Fitting a helical minibinder to a Devosia DUF2793 protein

The site on this DUF2793 domain-containing protein from Devosia posed a problem of mixed chemistry. Nonpolar side chains on its strands lay beside loops bearing charges and exposed backbone, and an 87-residue minibinder had to accommodate both. All structures and outcomes described here were computed, and no affinity was measured.

Target sequence: MLFPDLPDRQRATLLTVSERLVVYKVYETAMITDGKVFAEAGTVYGDPKCAAIADDESWCAVGGASVWVRVAPPRGDVLKSEGVRLHHVPELRWIEALWPLGDRLLGFVCVDGGRRRIGALDVDRLAIEFEI

Starting binder: MRRRRRRRESKRILVDFIRRIQNSPPEEFEEIIKEALEEAEEVGDEELVEALEEALEILSDPDTDKEEFRIEVSADFLNLLFRRMRQ

The two are predicted to dock like this:
Amino acid sequence: MLFPDLPDRQRATLLTVSERLVVYKVYETAMITDGKVFAEAGTVYGDPKCAAIADDESWCAVGGASVWVRVAPPRGDVLKSEGVRLHHVPELRWIEALWPLGDRLLGFVCVDGGRRRIGALDVDRLAIEFEI
Amino acid sequence: MRRRRRRRESKRILVDFIRRIQNSPPEEFEEIIKEALEEAEEVGDEELVEALEEALEILSDPDTDKEEFRIEVSADFLNLLFRRMRQ
């Protein structure tokens, strides 16, 4: 079989695309694929809402109630890397948007109590670099 | 150069189409398909043209359940995207 079908024709929602990779979700599970390998990208408590992939595909992230980040080791592939859930960064909750920034930064928008917060996370330190 | 540009444009058309079907109200499906079809014809992607024509034919059936259409078409075009990524 050269063309995998989505299992059980469940609702699959595209989250983001890069040159080689697609991040999508099925129910509460975020998936990442290059078309050949299909891996779970992470769980963010409830529905994944958004995702980001670095321009060089060296890392990716999935966001919803929380954030999962996957960072490829040197010469590694993000598809085969383990992710880290950032439940110890309380500012990163209720994510509404994610996007890649240069310099290994993950842009984010989160909404807490009706207030929007916008900033950048350093994906190597797993810590907020700045907020606007 | 021209062949790589066509593949990138076909991918953009396909990705945009999937996103629009997934996130738009059903009354917009016909317009979404027709716009994607026009773009697919312009770049000469016959396989994508045929897939979009089939989707339009299914949508034209008044008995088609629009939410099942969304699910089935989304899955079909995602599978097409995955197949092309392998090549």
């Amino acid at each position: 079989m050269l063309f995998p079908d989505l299992p059980d024709r469940q609702r699959a929602t595209l989250l983001t695309v890069s040159e080689r990779l697609v991040v999508y979700k099925v129910y509460e599970t975020a998936m990442i694929t290059d078309g050949k390998v299909f891996a779970e990208a992470g769980t963010v408590y409830g529905d994944p809402k958004c995702a980001a992939i670095a321009d060089d595909e060296s890392w990716c992230a999935v966001g919803g109630a929380s954030v999962w980040v996957r960072v490829a080791p040197p010469r590694g592939d993000v598809l085969k890397s383990e992710g880290v859930r950032l439940h110890h960064v309380p500012e990163l909750r209720w994510i509404e948007a994610l996007w890649p920034l240069g310099d290994r930064l993950l842009g984010f928008v989160c909404v807490d109590g009706g207030r929007r917060r916008i900033g950048a996370l350093d994906v190597d330190r797993l810590a907020i670099e700045f907020e606007i | 150069m021209r062949r790589r540009r066509r593949r990138r444009e076909s991918k953009r058309i396909l990705v945009d189409f999937i996103r629009r079907i997934q996130n738009s109200p059903p009354e917009e499906f016909e317009e979404i398909i027709k716009e994607a079809l026009e773009e697919a014809e312009e770049v000469g992607d016959e396989e994508l043209v045929e897939a979009l024509e089939e989707a339009l034919e299914i949508l034209s059936d008044p008995d088609t359940d629009k939410e099942e259409f969304r699910i089935e078409v989304s899955a079909d075009f995602l599978n097409l995207l995955f197949r092309r990524m392998r090549q």

The binder approached with helices 1 and 4. Each variant carried one replacement and was compared with the parent sequence, the best design up to that point.

Consider Asn79Arg, in helix 4: predicted affinity fell sharply. Asparagine had lain against target Phe3 and Asp5 and hydrogen-bonded to the Leu6 backbone, whereas arginine reached only Phe3. A long cation may have been ill suited to a region that already held target Arg9.

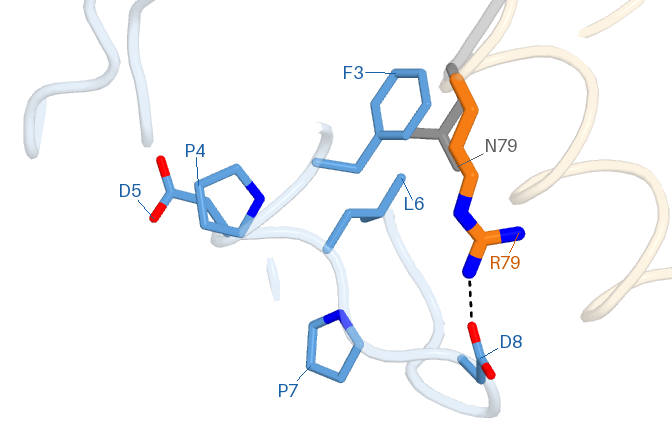
Asn79Arg near target Phe3, Asp5 and Leu6, with the old side chain gray, the new one orange and target residues blue. Each close-up shows one of several predicted models, with close polar atoms joined by dashes; only those that persist from model to model count as bonds in the text.

The prediction for Glu72Leu, also in helix 4, was a large loss. Glutamate had formed a salt bridge with target Arg9, which leucine could not replace. The variant could not be placed reliably, so this explanation remained an inference.

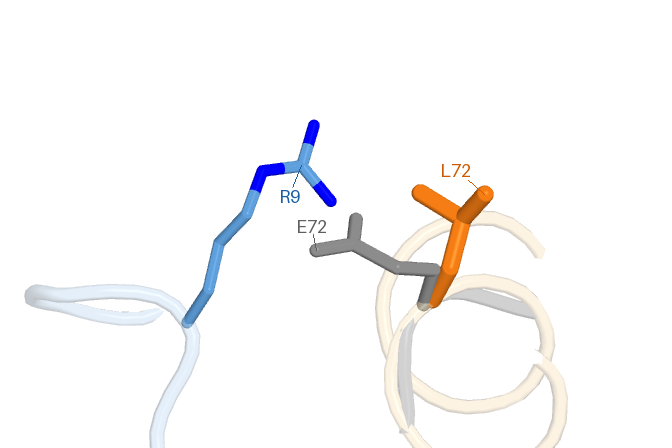
Glu72Leu, laid onto the parent's pose, beside target Arg9.

Following Ile71Leu, next door, modelled binding was much weaker. Isoleucine had rested against target Arg11, but leucine found no lasting partner, and contacts from binder Asn79 and Met85 also dropped away. The position of the side chain's branch apparently mattered.

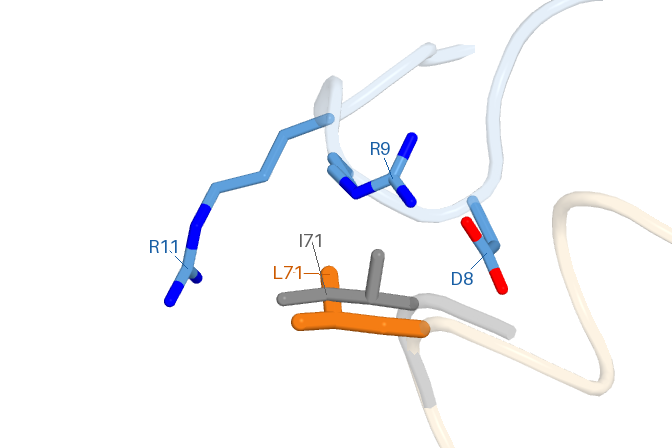
Ile71Leu with target Asp8, Arg9 and Arg11.

Arg86Lys, at the end of helix 4, lowered predicted affinity. Arginine had touched target Gly35 and Lys36 and hydrogen-bonded to the Gly35 backbone. Lysine only touched Gly35, and binder Asn79 lost its bond to target Leu6. Charge alone seemed a poor substitute for the guanidinium group's reach and hydrogen bonding.

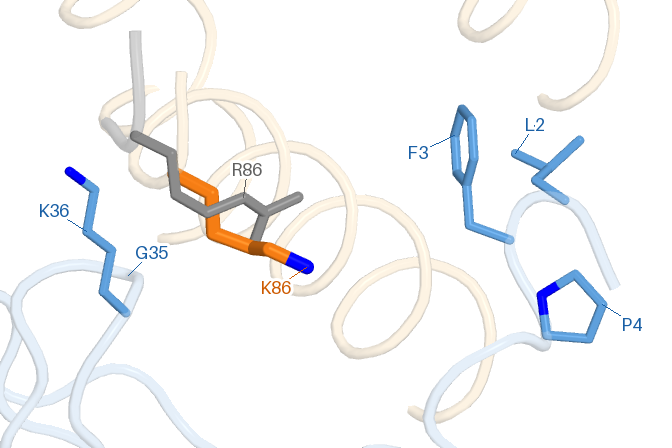
Arg86Lys near target Gly35 and Lys36.

For Phe82Ala, the computed result was a severe loss. This helix 4 ring had nestled among target Leu6, Val22, Tyr24, Thr33 and Phe38. Alanine gave no dependable model of the complex, probably because a methyl group left this largely nonpolar pocket empty.

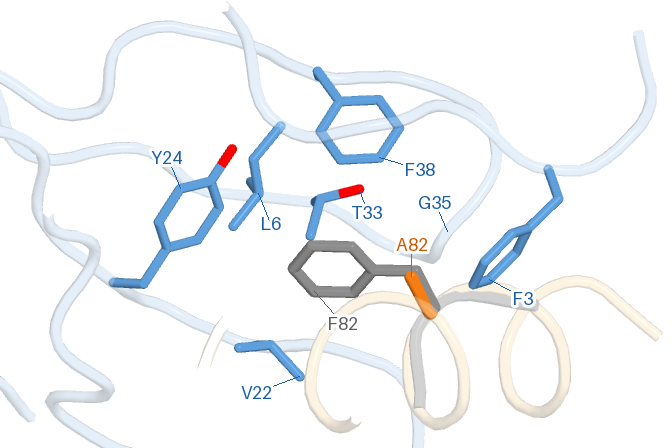
Phe82Ala, laid onto the parent's pose, among target Leu6, Val22, Tyr24, Thr33 and Phe38.

After Arg86Met, the complex was predicted to bind far more weakly, and its arrangement was uncertain. Methionine offered length without charge or a side-chain hydrogen-bond donor. Together with the lysine result, this suggested that the target's Gly35 loop favored arginine's polar tip.

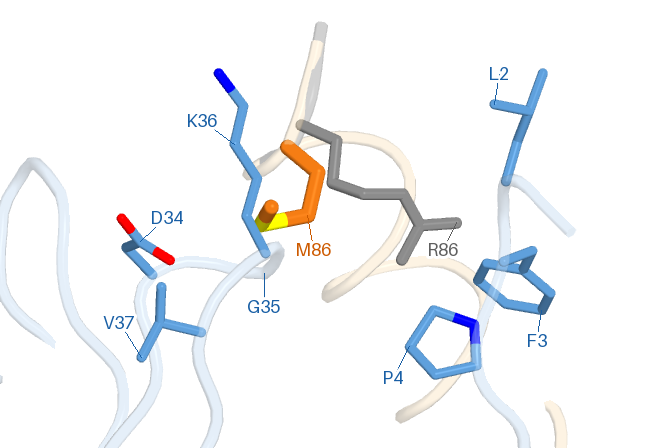
Arg86Met, laid onto the parent's pose, near target Gly35 and Lys36.

With Lys11Gln, in helix 1, expected affinity was about the same. Lysine had hydrogen-bonded to the backbone of target Ser18 and Glu19, and glutamine kept the Ser18 bond. A neutral donor appeared to be enough.

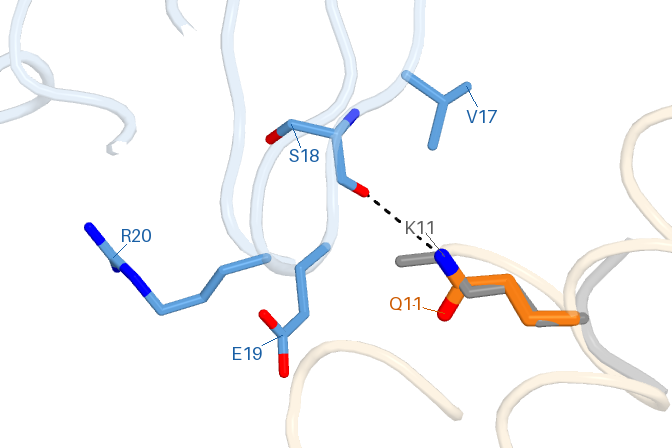
Lys11Gln beside target Ser18 and Glu19.

The prediction for Leu81Phe, in helix 4, was a steep loss. Leucine had only grazed target Val22. Phenylalanine pressed against it, but binder Phe82 lost target Val22 and Phe38, and binder Leu78 lost target Leu6. The extra bulk seemed to unseat its neighbors.

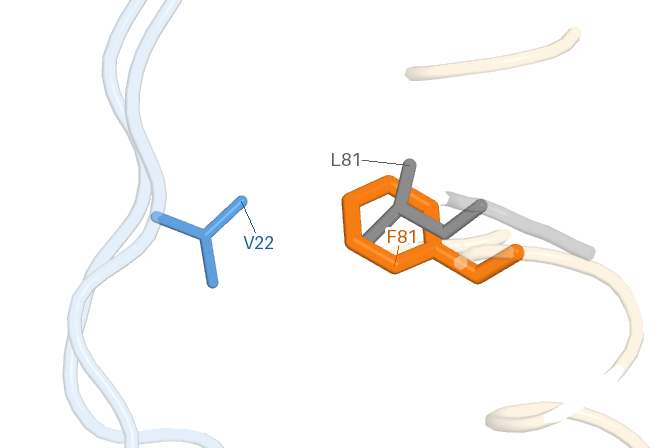
Leu81Phe beside target Val22.

Following Asn79Tyr, modelled binding improved. Tyrosine gave up asparagine's contacts with target Phe3, Asp5 and Leu6 and lay against target Arg9. The binder shifted, bringing its helix 3 residues Ala51 and Glu54 onto target Phe3 and Leu2. An aromatic ring can pair favorably with arginine where another cation would be repelled, although the shift may also have contributed. This variant became the parent sequence.

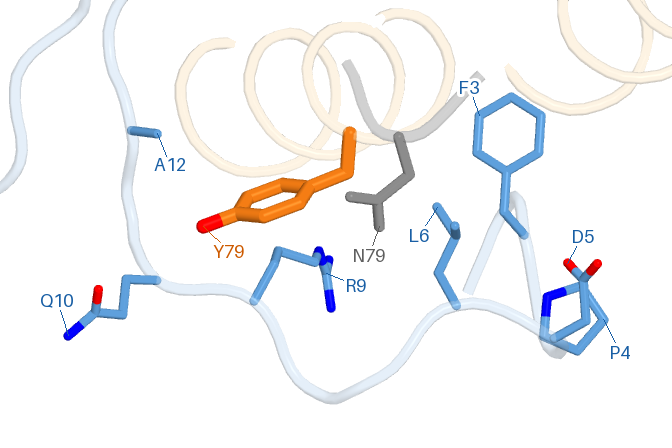
Asn79Tyr with target Phe3, Asp5, Leu6 and Arg9.

Consider Leu80His, the adjacent position: predicted affinity dropped greatly. Leucine had covered target Phe3, whereas the more polar histidine made no stable contact. The binder moved, and its Lys11 lost the bonds to target Ser18 and Glu19. Phe3 apparently needed a nonpolar partner here.

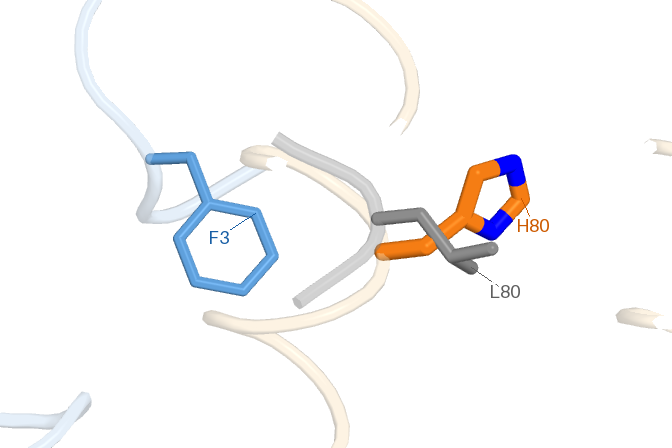
Leu80His beside target Phe3.

Asp76Glu, in helix 4, brought a large computed loss. Aspartate had fitted against target Leu2, Phe3 and Arg9, forming a salt bridge with the arginine. Glutamate merely brushed Phe3, and other contacts with Leu2 and Phe3 disappeared. One extra methylene probably misplaced the charge in a tight space.

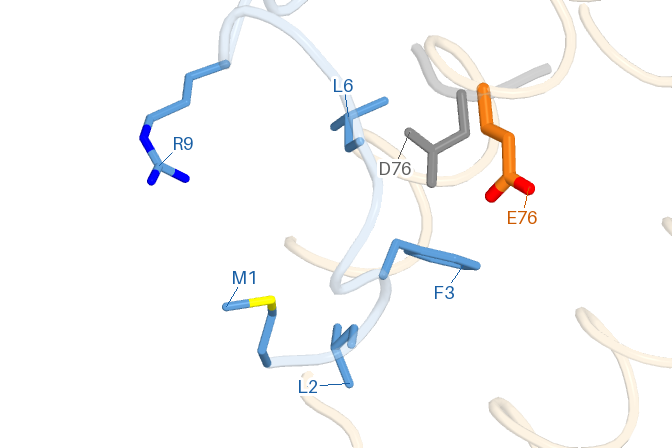
Asp76Glu among target Leu2, Phe3 and Arg9.

After Phe77Ile, modelled binding was badly impaired. The helix 4 ring had rested on target Leu2 and Phe3, and the variant had no trustworthy placement. A smaller, branched side chain may have been unable to support both residues.

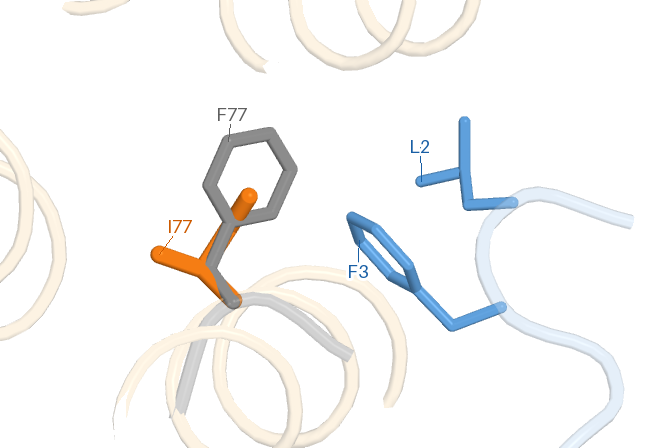
Phe77Ile near target Leu2 and Phe3.

Ile18Leu, in helix 1, greatly lowered predicted affinity. Both isomers touched target Leu14, so the local contact did not explain the result. Elsewhere, some contacts formed, but the bond from binder Lys11 to target Ser18 and the salt bridge from binder Glu72 to target Arg9 were lost, suggesting a subtle change in seating.

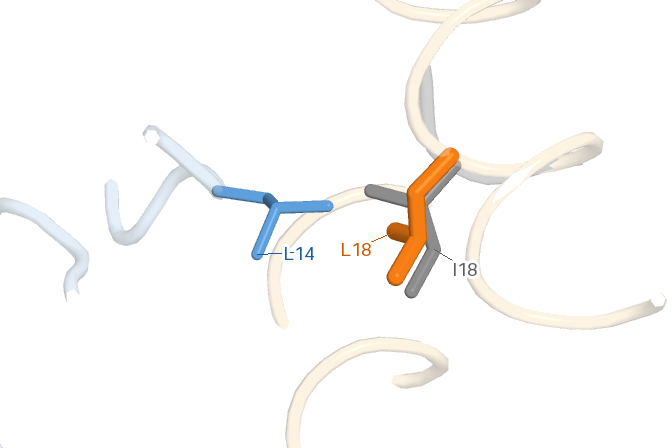
Ile18Leu against target Leu14.

The prediction for Arg19Phe, also in helix 1, was a gain. In the parent, arginine only skimmed the target strand from Leu14 to Val17. Phenylalanine settled onto Leu14 and Leu15, plausibly burying nonpolar surface that a charged side chain had covered poorly. The new parent sequence carried both Tyr79 and Phe19.

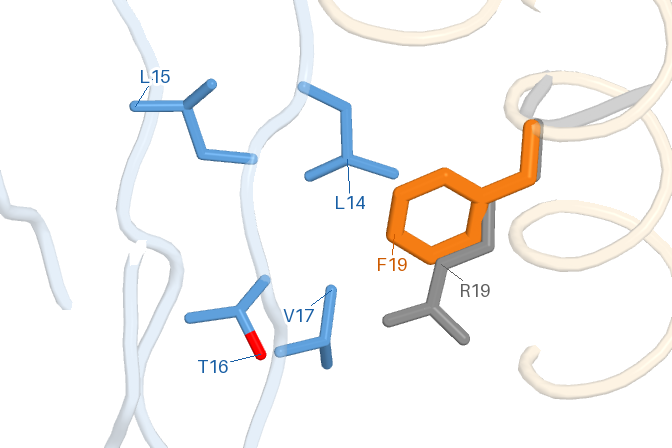
Arg19Phe along target Leu14, Leu15, Thr16 and Val17.

Following Lys11Arg, computed binding was essentially unchanged. Arginine made the same backbone bonds to target Ser18 and Glu19 as lysine. As with glutamine, the loop seemed to accept a different donor.

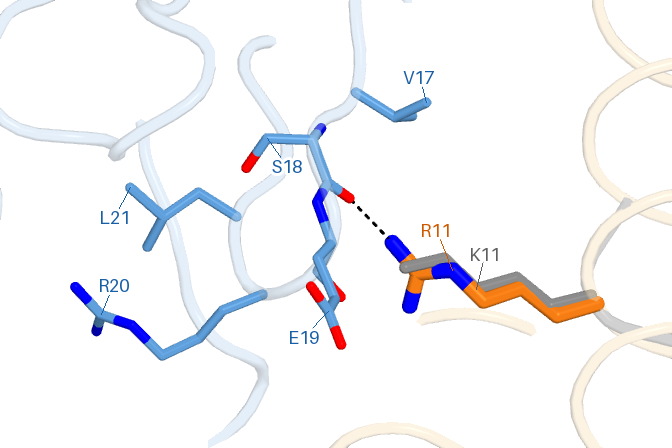
Lys11Arg beside target Ser18 and Glu19.

Consider Glu41Lys, in helix 2: expected affinity was neither raised nor lowered appreciably. Neither side chain held a contact with the target, which probably explained why reversing the charge mattered so little.

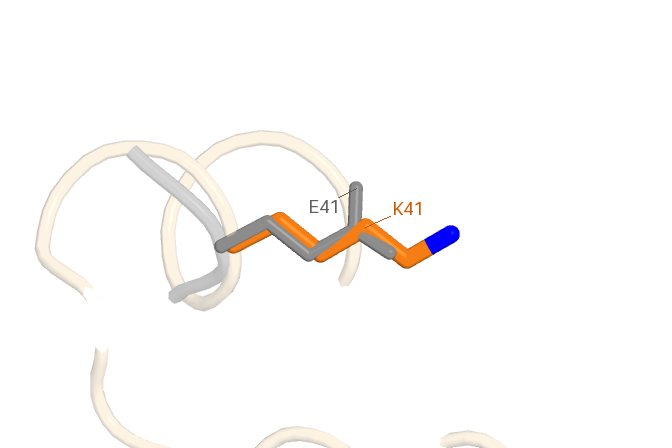
Glu41Lys, with no target residue close enough to be drawn.

For Leu78Tyr, in helix 4, the prediction was a heavy loss. Leucine had fitted among target Ala12, Leu14 and Tyr24. No reliable complex emerged with tyrosine, whose longer ring and hydroxyl may have overfilled this nonpolar space.

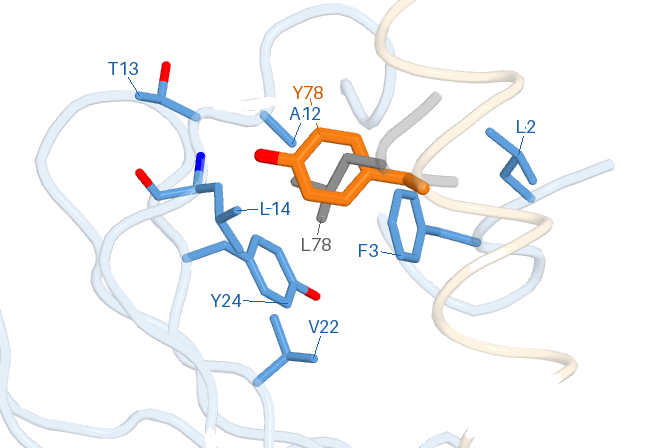
Leu78Tyr among target Ala12, Leu14 and Tyr24.

After Phe19Leu, modelled binding stayed about level. Leucine kept the contact with target Leu14 but not Leu15. The earlier gain therefore seemed to reflect nonpolar character more than a need for a ring. The parent kept Phe19.

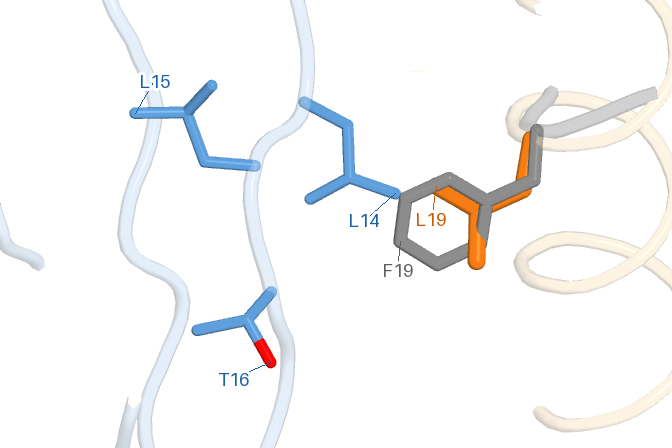
Phe19Leu near target Leu14 and Leu15.

Phe82Ile left predicted affinity much the same. Isoleucine retained target Tyr24, Thr33 and Phe38, while binder Leu81 took up the contact with target Val22. Unlike alanine, it apparently supplied enough nonpolar bulk for the pocket. The parent kept Phe82.

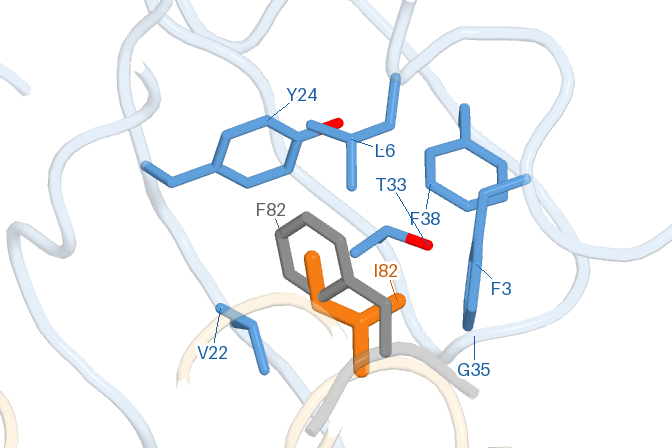
Phe82Ile among target Val22, Tyr24, Thr33 and Phe38.

The best design overall combined Asn79Tyr and Arg19Phe. It was predicted to bind far better than the starting binder, with a confidently modelled interface.

Final binder: MRRRRRRRESKRILVDFIFRIQNSPPEEFEEIIKEALEEAEEVGDEELVEALEEALEILSDPDTDKEEFRIEVSADFLYLLFRRMRQ

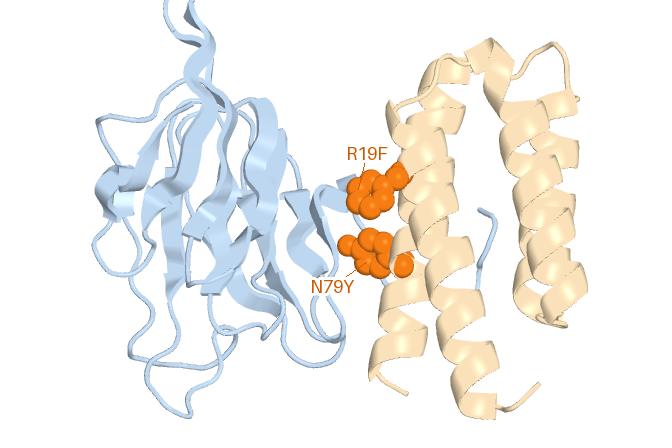
The final complex, with the target pale blue, the binder pale orange and the side chains that differ from the start as orange spheres.

The predictions favored a binder anchored by nonpolar side chains on helix 4. Position 82 needed bulk, either phenylalanine or isoleucine, for the pocket at target Tyr24, Thr33 and Phe38. Leu78 suited the space at target Ala12 and Leu14, while Phe77 and Leu80 covered the target's Leu2 and Phe3 segment. On helix 1, Ile18 and either phenylalanine or leucine at position 19 suited the strand around target Leu14.

Around the target's arginines, the models favored acids and closely fitted shapes. In the final complex, binder Asp76 paired with target Arg9, binder Glu68 and Glu72 paired with target Arg11, and binder Ile71 rested against that same arginine. Binder Tyr79 lay on target Arg9 and hydrogen-bonded to the Gln10 backbone. Arginine was preferred at binder position 86, beside target Gly35, whereas position 11 accepted any of the hydrogen-bond donors tried.

The predictions argued against emptying the pocket at binder position 82, putting larger rings at 78 or 81, removing the acid at 72, or placing arginine at 79 or histidine at 80. Even conservative replacements at 18, 71 and 76 carried large predicted costs, so side-chain shape appeared to matter as much as chemical class.